The target is an ASCH domain-containing protein from Alphaproteobacteria. Its binding site lies mostly near the C-terminus, where a helix ending at His111 leads through a loop, Ala112 to Thr116, into a strand, Ala117 to Phe121. The loop carries the positive charges of Lys113 and Arg114, and Ala25, Arg28 and Glu74 complete the site.

Target sequence: MVAYSFTPRFEVPILEGRKTRTIRAIGRRRHARPGEELQLYVGMQTSACRLLARRSCSSVVPVRLVFGTAGLAELFEVDGAPIAPAAMEAFARADGFEDTGDMARFWFATHAKRGTAVVDFAGLMVSWA

The binder is a 123-residue nanobody, numbered sequentially along its chain rather than by an antibody scheme.

Starting design: QVQLQESGGGLVQAGGSLRVSCAASGRLLSDFDVAWFRQAPGKEREFLAAMKSDGTKLYGDSVRGRFTISRDYAKNSVDLQLDGLRPEDTAVYYCAAGEPNDDNPWDWDTAYWGQGTQVTVSS

Computed backbone of the complex, before any changes:
């Protein structure tokens, strides 16, 4: 089994079943594999840590997210292929955001440095049913 | 405790390309947020691109679509491919390596800096 921590903003989307994936950098710790149990927490490594849910991993694929000037979602690639622009809003909502603008603001706030106009992230999309 | 050395600068005609490289000794660059800057005489230092320790790539507005940052694990380097060069790209190009920090500062003043490599673009 693999545990993933979330900020509190994602608690309701996870519990409602609207958020069905998490996007993570490829780091030193291994990620889940299809069929493996996922433990979804809020506030891991804090005194407010609590388990939200247990889910079954349905897929793990490479993902690339490009956010540009004014916080616009410019390109989402899943498993090496760009998704259609029309599908980008649904993609953002399935990751627990209100829309692509909300997603872009989150990614800039988390990753950008002074002077950044483009955030180009590559990692893994871990999905559950 | 990391030492950085830029290379790959030179003279190139407008429209041409160069690849500048930031190689490190002492520690792995993959443990740092690594950035490229440039500074022309009489101008402020300008942010170009960064490779964060988590692999996220960041680009400044003036160079998006023309410059591409990448990492070479074997050479322990972070490289910047400079395409579509223009005379206004003429500058000394510097790399900087900063410790990643969850809470703060995107200020590069405390980073380790290389000595720079000159890029000159003729018309």
């Amino acid at each position: 089994m693999v545990a993933y921590s979330f900020t509190p903003r994602f608690e309701v989307p996870i519990l409602e079943g609207r958020k069905t994936r998490t996007i993570r950098a490829i780091g030193r710790r291994r990620h889940a594999r299809p069929g493996e149990e996922l433990q979804l927490y809020v506030g891991m490594q804090t005194s407010a840590c609590r388990l939200l849910a247990r889910r079954s991993c349905s897929s793990v694929v490479p993902v690339r997210l490009v956010f540009g000037t004014a916080g616009l979602a410019e390109l989402f690639e899943v498993d090496g292929a760009p998704i259609a622009p029309a599908a980008m809003e649904a993609f953002a909502r399935a990751d627990g955001f209100e829309d692509t603008g909300d997603m872009a603001r989150f990614w800039f706030a988390t990753h950008a440095k002074r002077g950044t106009a483009v955030v180009d992230f590559a990692g893994l999309m871990v999905s559950w049913a | 405790q990391v030492q950085l050395q830029e290379s790959g600068g030179g003279l190139v005609q407008a429209g041409g390309s160069l690849r500048v490289s930031c190689a490190a000794s002492g520690r792995l660059l993959s443990d740092f947020d690594v950035a490229w800057f440039r500074q022309a005489p009489g101008k402020e230092r300008e942010f170009l691109a960064a490779m964060k320790s988590d692999g996220t790539k960041l680009y400044g507005d003036s160079v998006r679509g023309r410059f591409t940052i990448s990492r070479d694990y074997a050479k322990n380097s972070v490289d910047l491919q400079l395409d579509g060069l223009r005379p206004e790209d003429t500058a000394v190009y510097y790399c900087a390596a900063g410790e990643p920090n969850d809470d703060n500062p995107w200020d590069w003043d405390t980073a380790y800096w290389g000595q720079g490599t000159q890029v000159t673009v003729s018309s």

All the structures and binding outcomes described here were computed, and none was measured.

At the start, the binder's CDR2 ran along the target's strand and reached the helix end, while its Asp33, Trp106 and Trp108 met the target's Lys113. Framework residues Phe47, Asp61 and Arg64 also touched the target. Each step made one or more replacements in the best design so far, called the reference, and was compared with it.

## Step 1: N104Y

N104Y, in CDR3, ranked worse and was dropped. Neither asparagine nor tyrosine made a lasting contact with the target, so the interface offered no clear explanation.

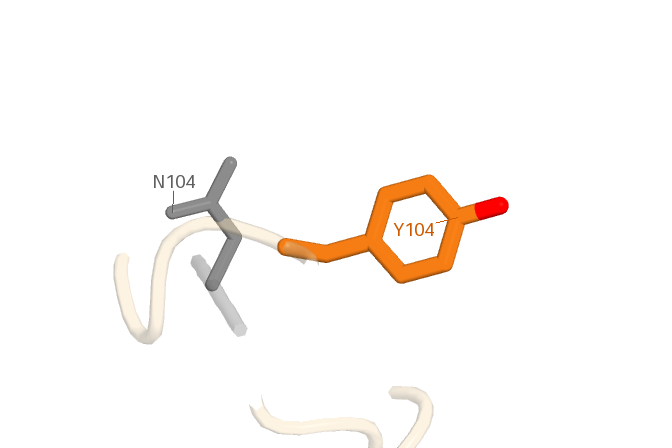
N104Y has no target residue close enough to draw; in the close-ups, the old side chain is gray, the new one orange and target residues blue. Throughout, dashed lines are the polar contacts of just the one model drawn; the text counts only contacts that most of the models share.

## Step 2: P105E

The predicted effect of P105E, in CDR3, was positive. Proline had only grazed the target's Lys113, whereas glutamate lay against the target's Arg114 and formed a salt bridge with it. The binder's Asn101 and Asp103 also gained hydrogen bonds to Lys113. An acid suits this basic loop, and removing the rigid proline may have helped CDR3 settle against it. This became the reference.

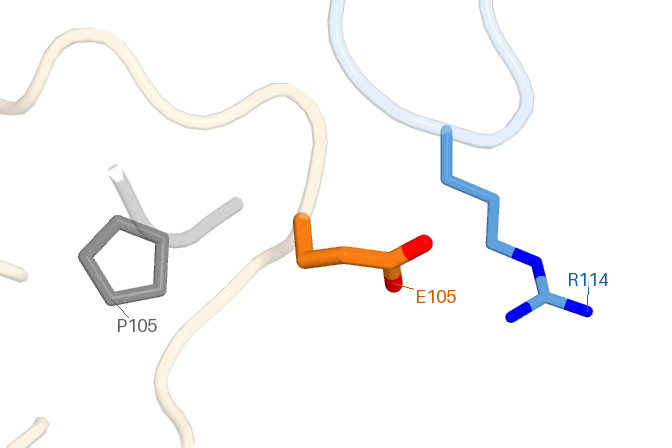
P105E beside the target's Arg114, with the old binder laid onto the new pose.

## Step 3: D31W

D31W, in CDR1, ranked about the same and was not kept. Aspartate's salt bridge with the target's Arg28 gave way to tryptophan resting against that arginine, and the binder's Asp33 lost its salt bridge to the target's Lys113. Aromatic rings pair well with arginine, which may have offset the losses.

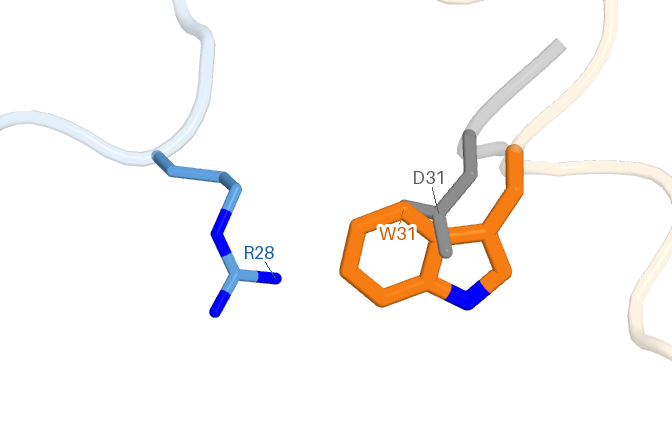
D31W and the target's Arg28.

## Step 4: K52Y

With K52Y, in CDR2, the design was expected to be a much weaker binder. Lysine had rested against the target's His111 and hydrogen-bonded to its backbone, but the tyrosine variant could not be placed reliably. Helix ends expose carbonyl oxygens that welcome a positive amine, an arrangement a stiff, neutral ring probably could not reproduce. Lys52 stayed.

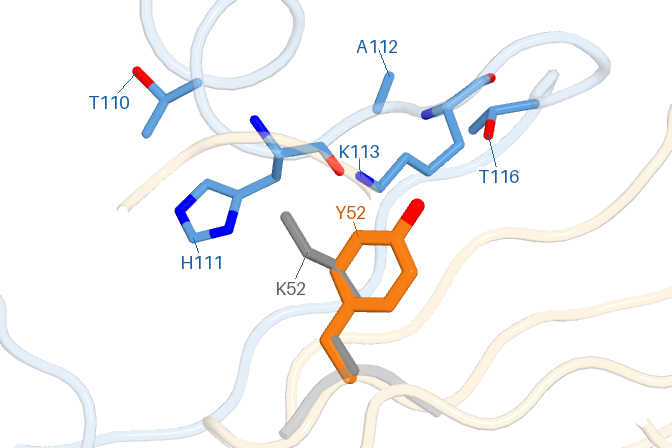
K52Y laid onto the earlier design's pose, near target residues Thr110 to Lys113 and Thr116.

## Step 5: L58P

L58P, also in CDR2, ranked far worse. Leucine had nestled among the target's Ala112, Lys113, Thr116 and Val119; with proline, no trustworthy binding pose emerged. Proline would probably fill that space poorly and could distort the backbone that pairs with the target's strand. The replacement was discarded.

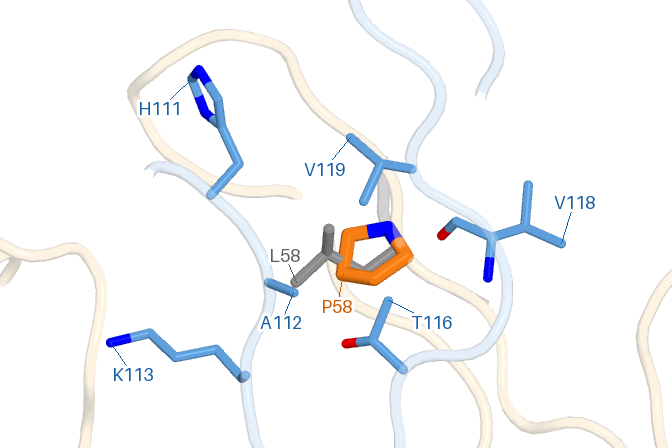
L58P laid onto the earlier design's pose, among target residues including Ala112, Lys113, Thr116 and Val119.

## Step 6: K52T, N101S and N104D

Together, K52T in CDR2 and N101S and N104D in CDR3 had a strongly negative predicted effect. In the reference, Lys52 had held the target's His111, Asn101 had hydrogen-bonded to its Lys113, and Asn104 had paired with its Arg114 backbone. The variant's position was uncertain, and it was set aside. Losing Lys52 was a plausible cause given step 4, but the three changes could not be separated.

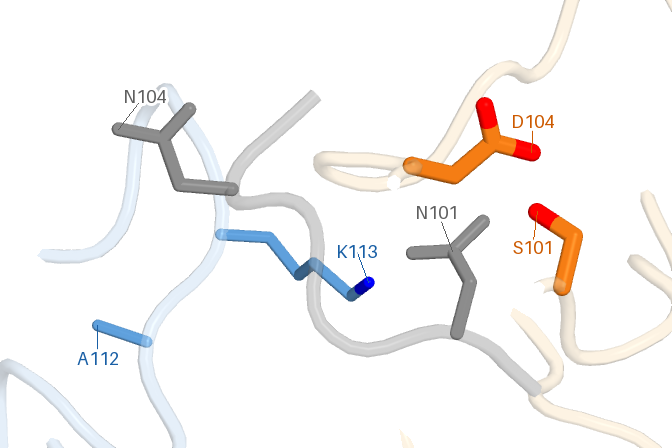
N104D and N101S laid onto the earlier design's pose, with the target's Ala112 and Lys113.

## Step 7: K57Y, L58Q and Y59L

Combining K57Y, L58Q and Y59L in CDR2 gave a design that ranked far worse and was rejected. The binder's Lys57 and Tyr59 had made backbone hydrogen bonds to the target's Asp120, Ala117 and Val118, with Leu58 tucked in between. No dependable pose remained. Putting polar glutamine in leucine's place may have hurt, though any of the replacements could have contributed.

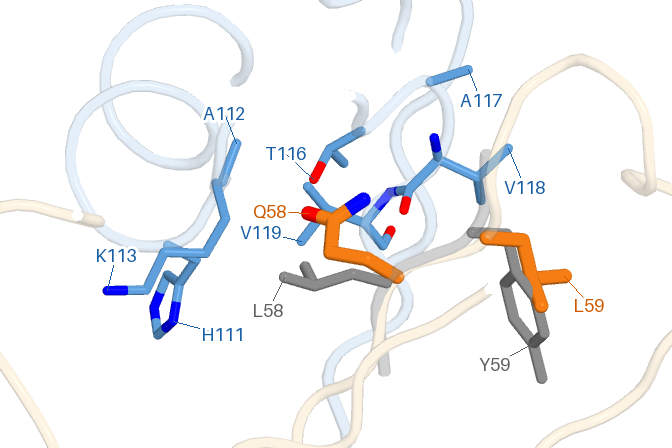
L58Q and Y59L laid onto the earlier design's pose, beside the target's His111 to Lys113 and Thr116 to Val119.

## Step 8: K57H

K57H, in CDR2, was expected to make a weaker binder, so lysine stayed. Histidine preserved the backbone hydrogen bond to the target's Asp120 and added contact with that residue. Nothing in these contacts accounted for the decline.

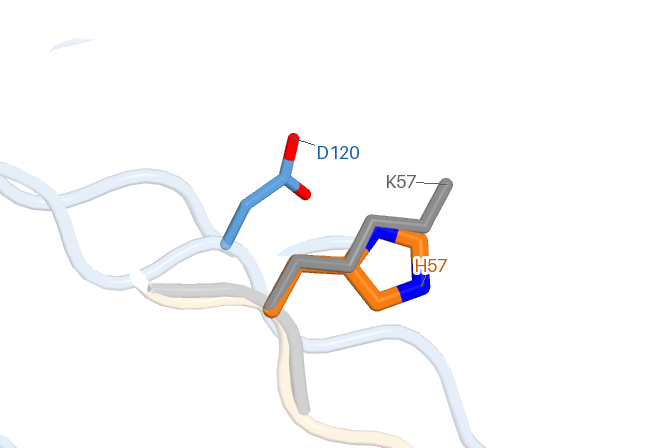
K57H next to the target's Asp120.

## Step 9: K57R

For K57R, the predicted effect was neutral, and the reference stood. Arginine kept the backbone bond, leaned against the target's Asp120 and formed a salt bridge with it. It also approached the target's own Arg64, so repulsion may have cancelled the attraction.

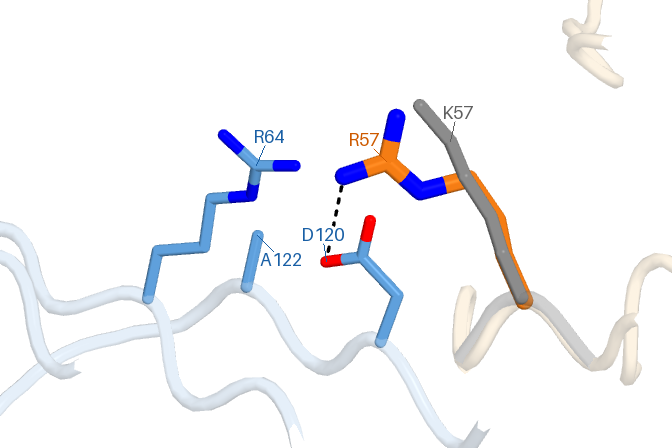
K57R with the target's Arg64, Asp120 and Ala122.

## Step 10: D31E

D31E, in CDR1, left the ranking essentially unchanged and was not adopted. Unlike aspartate, the longer glutamate held no persistent contact with the target's Arg28, and the binder's Asn101 lost its backbone hydrogen bond to the target's Lys113. As in step 3, the Arg28 salt bridge appeared dispensable.

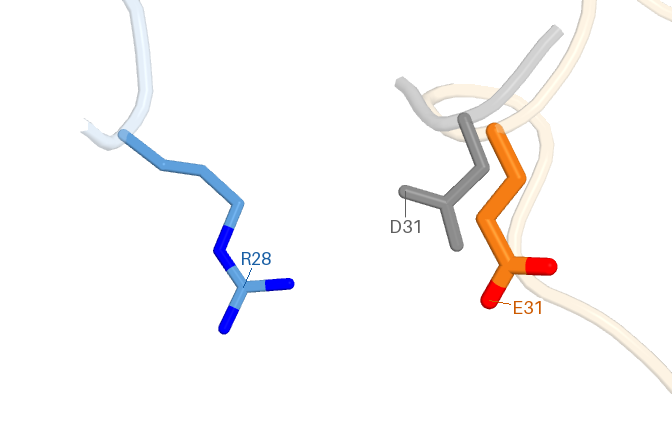
D31E and the target's Arg28.

## Step 11: D54E

D54E, in CDR2, ranked level with the reference, which was retained. Aspartate had touched the target's Ala25, while glutamate hydrogen-bonded to its His111 instead. Elsewhere, the binder's Asp33 lost its salt bridge to the target's Lys113, and Trp106 its hydrogen bond to the target's Arg114 backbone. The gain and losses may have balanced.

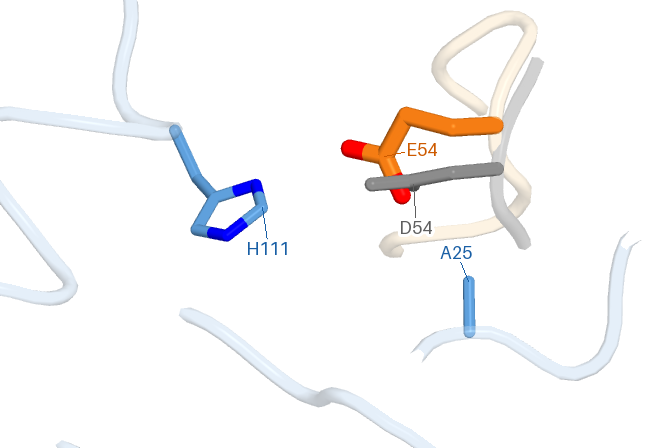
D54E with the target's Ala25 and His111.

## Step 12: N104Y

Tried again in CDR3, N104Y was now expected to give a stronger binder. Tyrosine kept asparagine's backbone bond to the target's Arg114 and also lay against Lys113 and Arg114, whose long side chains offer a good surface for a ring. The binder's Trp106 gained contact with Arg114, although its Asp33 lost the Lys113 salt bridge and its Lys52 drew back from close packing with the target's His111.

The only sequence difference from step 1 was Glu105, which had apparently brought this part of CDR3 within reach of the target. Tyr104 joined the reference.

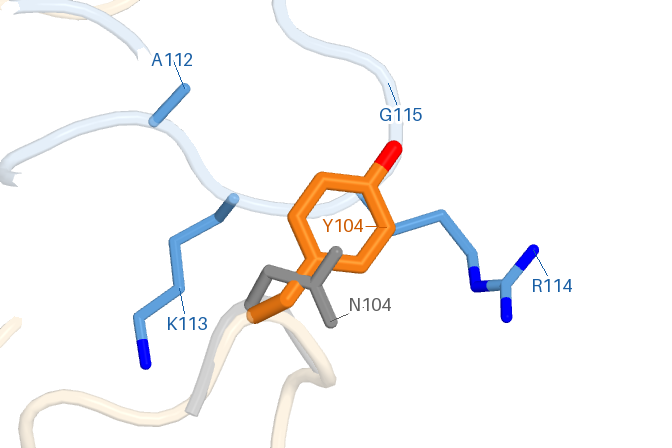
N104Y beside the target's Ala112, Lys113, Arg114 and Gly115.

## Step 13: D33E, Y59F and Y104Q

D33E in CDR1, Y59F in CDR2 and Y104Q in CDR3 had no appreciable predicted effect together, and the set was not kept. Glutamate formed a salt bridge with the target's Lys113, which aspartate had only brushed. Phenylalanine retained tyrosine's contacts with the target's Ala117 and Val118, suggesting the hydroxyl was unnecessary. Glutamine kept the Arg114 backbone bond and added a hydrogen bond to the target's Phe108 backbone, but the ring's packing was gone, as was that of the binder's Trp106 against Arg114. Opposing effects may have cancelled.

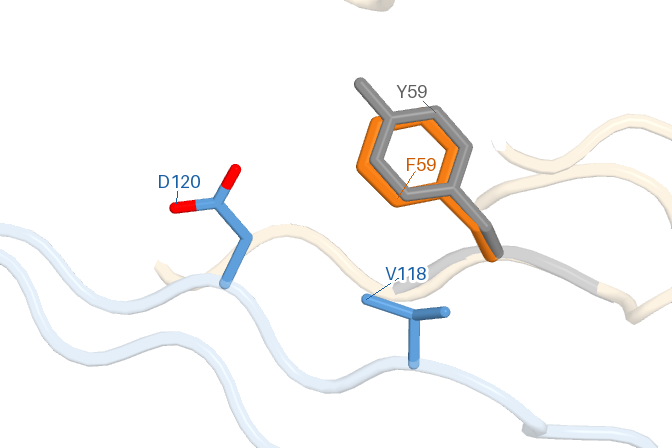
Y59F with the target's Val118 and Asp120.

## Step 14: D31R, D33E and G98I

The design with D31R and D33E in CDR1 and G98I in CDR3 ranked better and became the reference. Glu33 again bridged to the target's Lys113, and the binder's Tyr104 gained contact with the target's Ala112, while Trp106 stopped resting against Arg114. Arg31 replaced the salt bridge to the target's Arg28 with a meeting of like charges, and neither glycine nor isoleucine at 98 held on to the target. Glu33 may have helped, or isoleucine may have stiffened CDR3, but no replacement was tested alone.

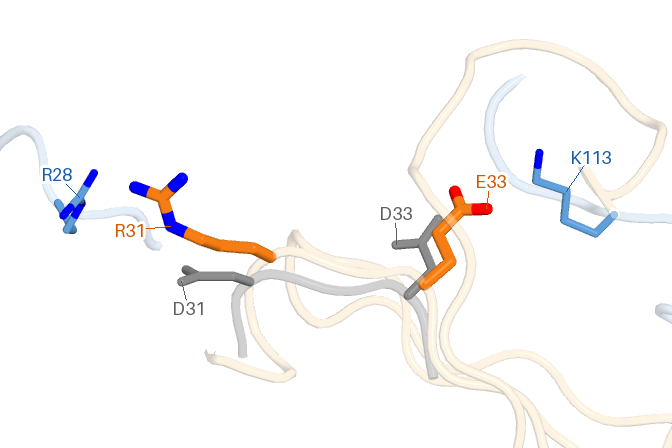
D31R and D33E with the target's Arg28 and Lys113.

## Step 15: L58F

The predicted effect of L58F, in CDR2, was sharply negative. Leucine's fit among the target's Ala112, Lys113, Thr116 and Val119 gave way to a complex that could not be modelled with confidence. Phenylalanine is also hydrophobic, so this result and step 5 suggested that size and shape mattered here. Leu58 remained.

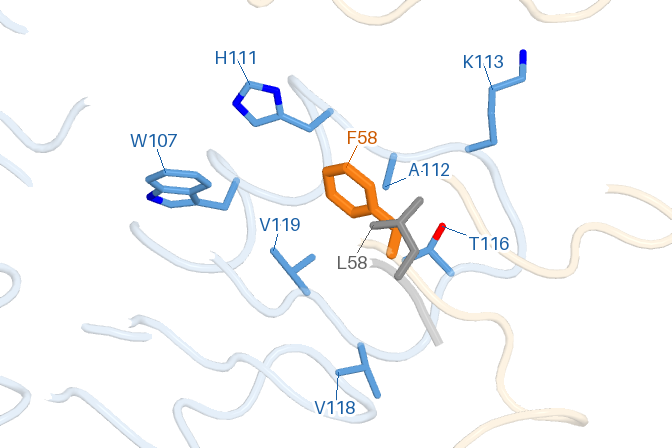
L58F among target residues including Trp107, His111, Ala112, Lys113, Thr116 and Val119.

## Step 16: D54E

On this reference, D54E in CDR2 was expected to make a far weaker binder, and it was dropped. As in step 11, contact with the target's Ala25 was exchanged for a hydrogen bond to its His111. That shared exchange did not explain why a previously neutral replacement had become so costly.

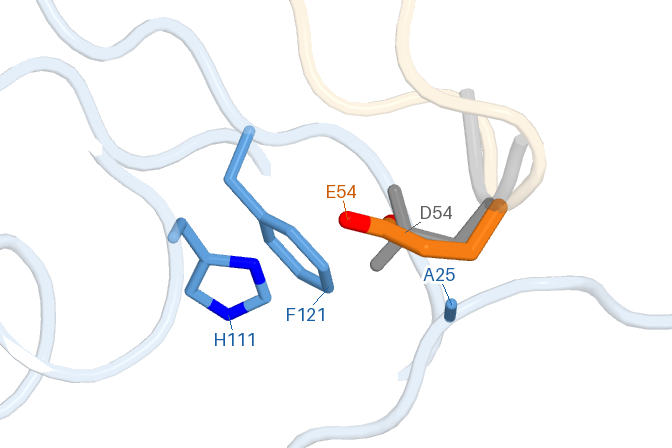
D54E with the target's Ala25, His111 and Phe121.

## Step 17: K57L

K57L, in CDR2, ranked on a par with the reference and was not carried forward. Leucine preserved the backbone bond to the target's Asp120, while the binder's Glu33 lost its salt bridge to the target's Lys113. Position 57 thus seemed to need no positive charge, leaving histidine's poorer showing unexplained.

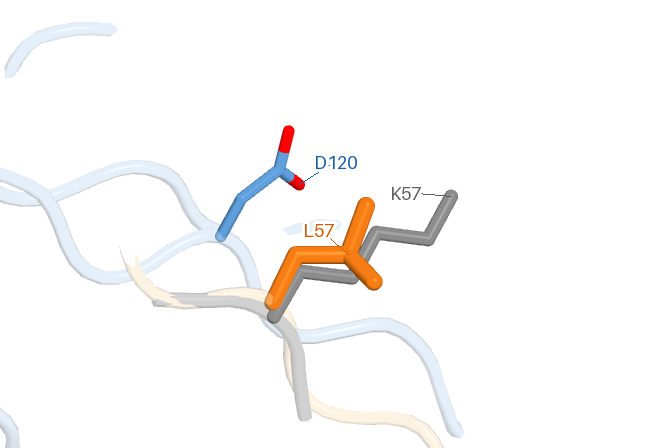
K57L next to the target's Asp120.

## The final design

The best design overall came from step 14 and carried D31R, D33E, G98I, N104Y and P105E. It ranked far better than the start, and its interface was predicted with confidence.

Final design: QVQLQESGGGLVQAGGSLRVSCAASGRLLSRFEVAWFRQAPGKEREFLAAMKSDGTKLYGDSVRGRFTISRDYAKNSVDLQLDGLRPEDTAVYYCAAIEPNDDYEWDWDTAYWGQGTQVTVSS

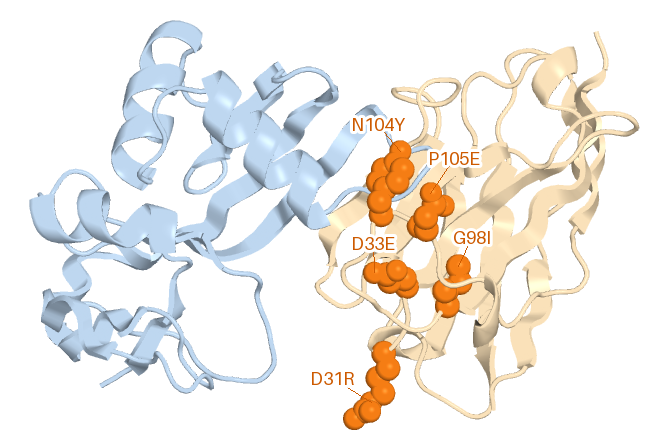
The whole final complex, with the target pale blue, the binder pale orange and side chains that differ from the start as orange spheres.

## What this target wants

The predictions favor a CDR2 that pairs with the target's strand through the backbones of binder positions 57 and 59. They favor leucine at 58, between the target's loop and strand, and lysine at 52, against the target's His111. Position 57 accepted lysine, arginine or leucine, and 59 kept its contacts with either tyrosine or phenylalanine.

At the target's Lys113 and Arg114, the predictions favor acidic and aromatic partners: glutamate at binder position 105 and, with that in place, tyrosine at 104, supported by Asn101, Asp103 and Trp106. Glu33 also reached Lys113, but its salt bridge came and went without tracking the outcome. Position 31 tolerated varied chemistry, and the value of Ile98 alone remained unknown.

The predictions argue against tyrosine at 52, proline or phenylalanine at 58, histidine at 57 and, in the final design, glutamate at 54. They also favor judging each replacement in its current setting, since both N104Y and D54E fared differently once other positions had changed.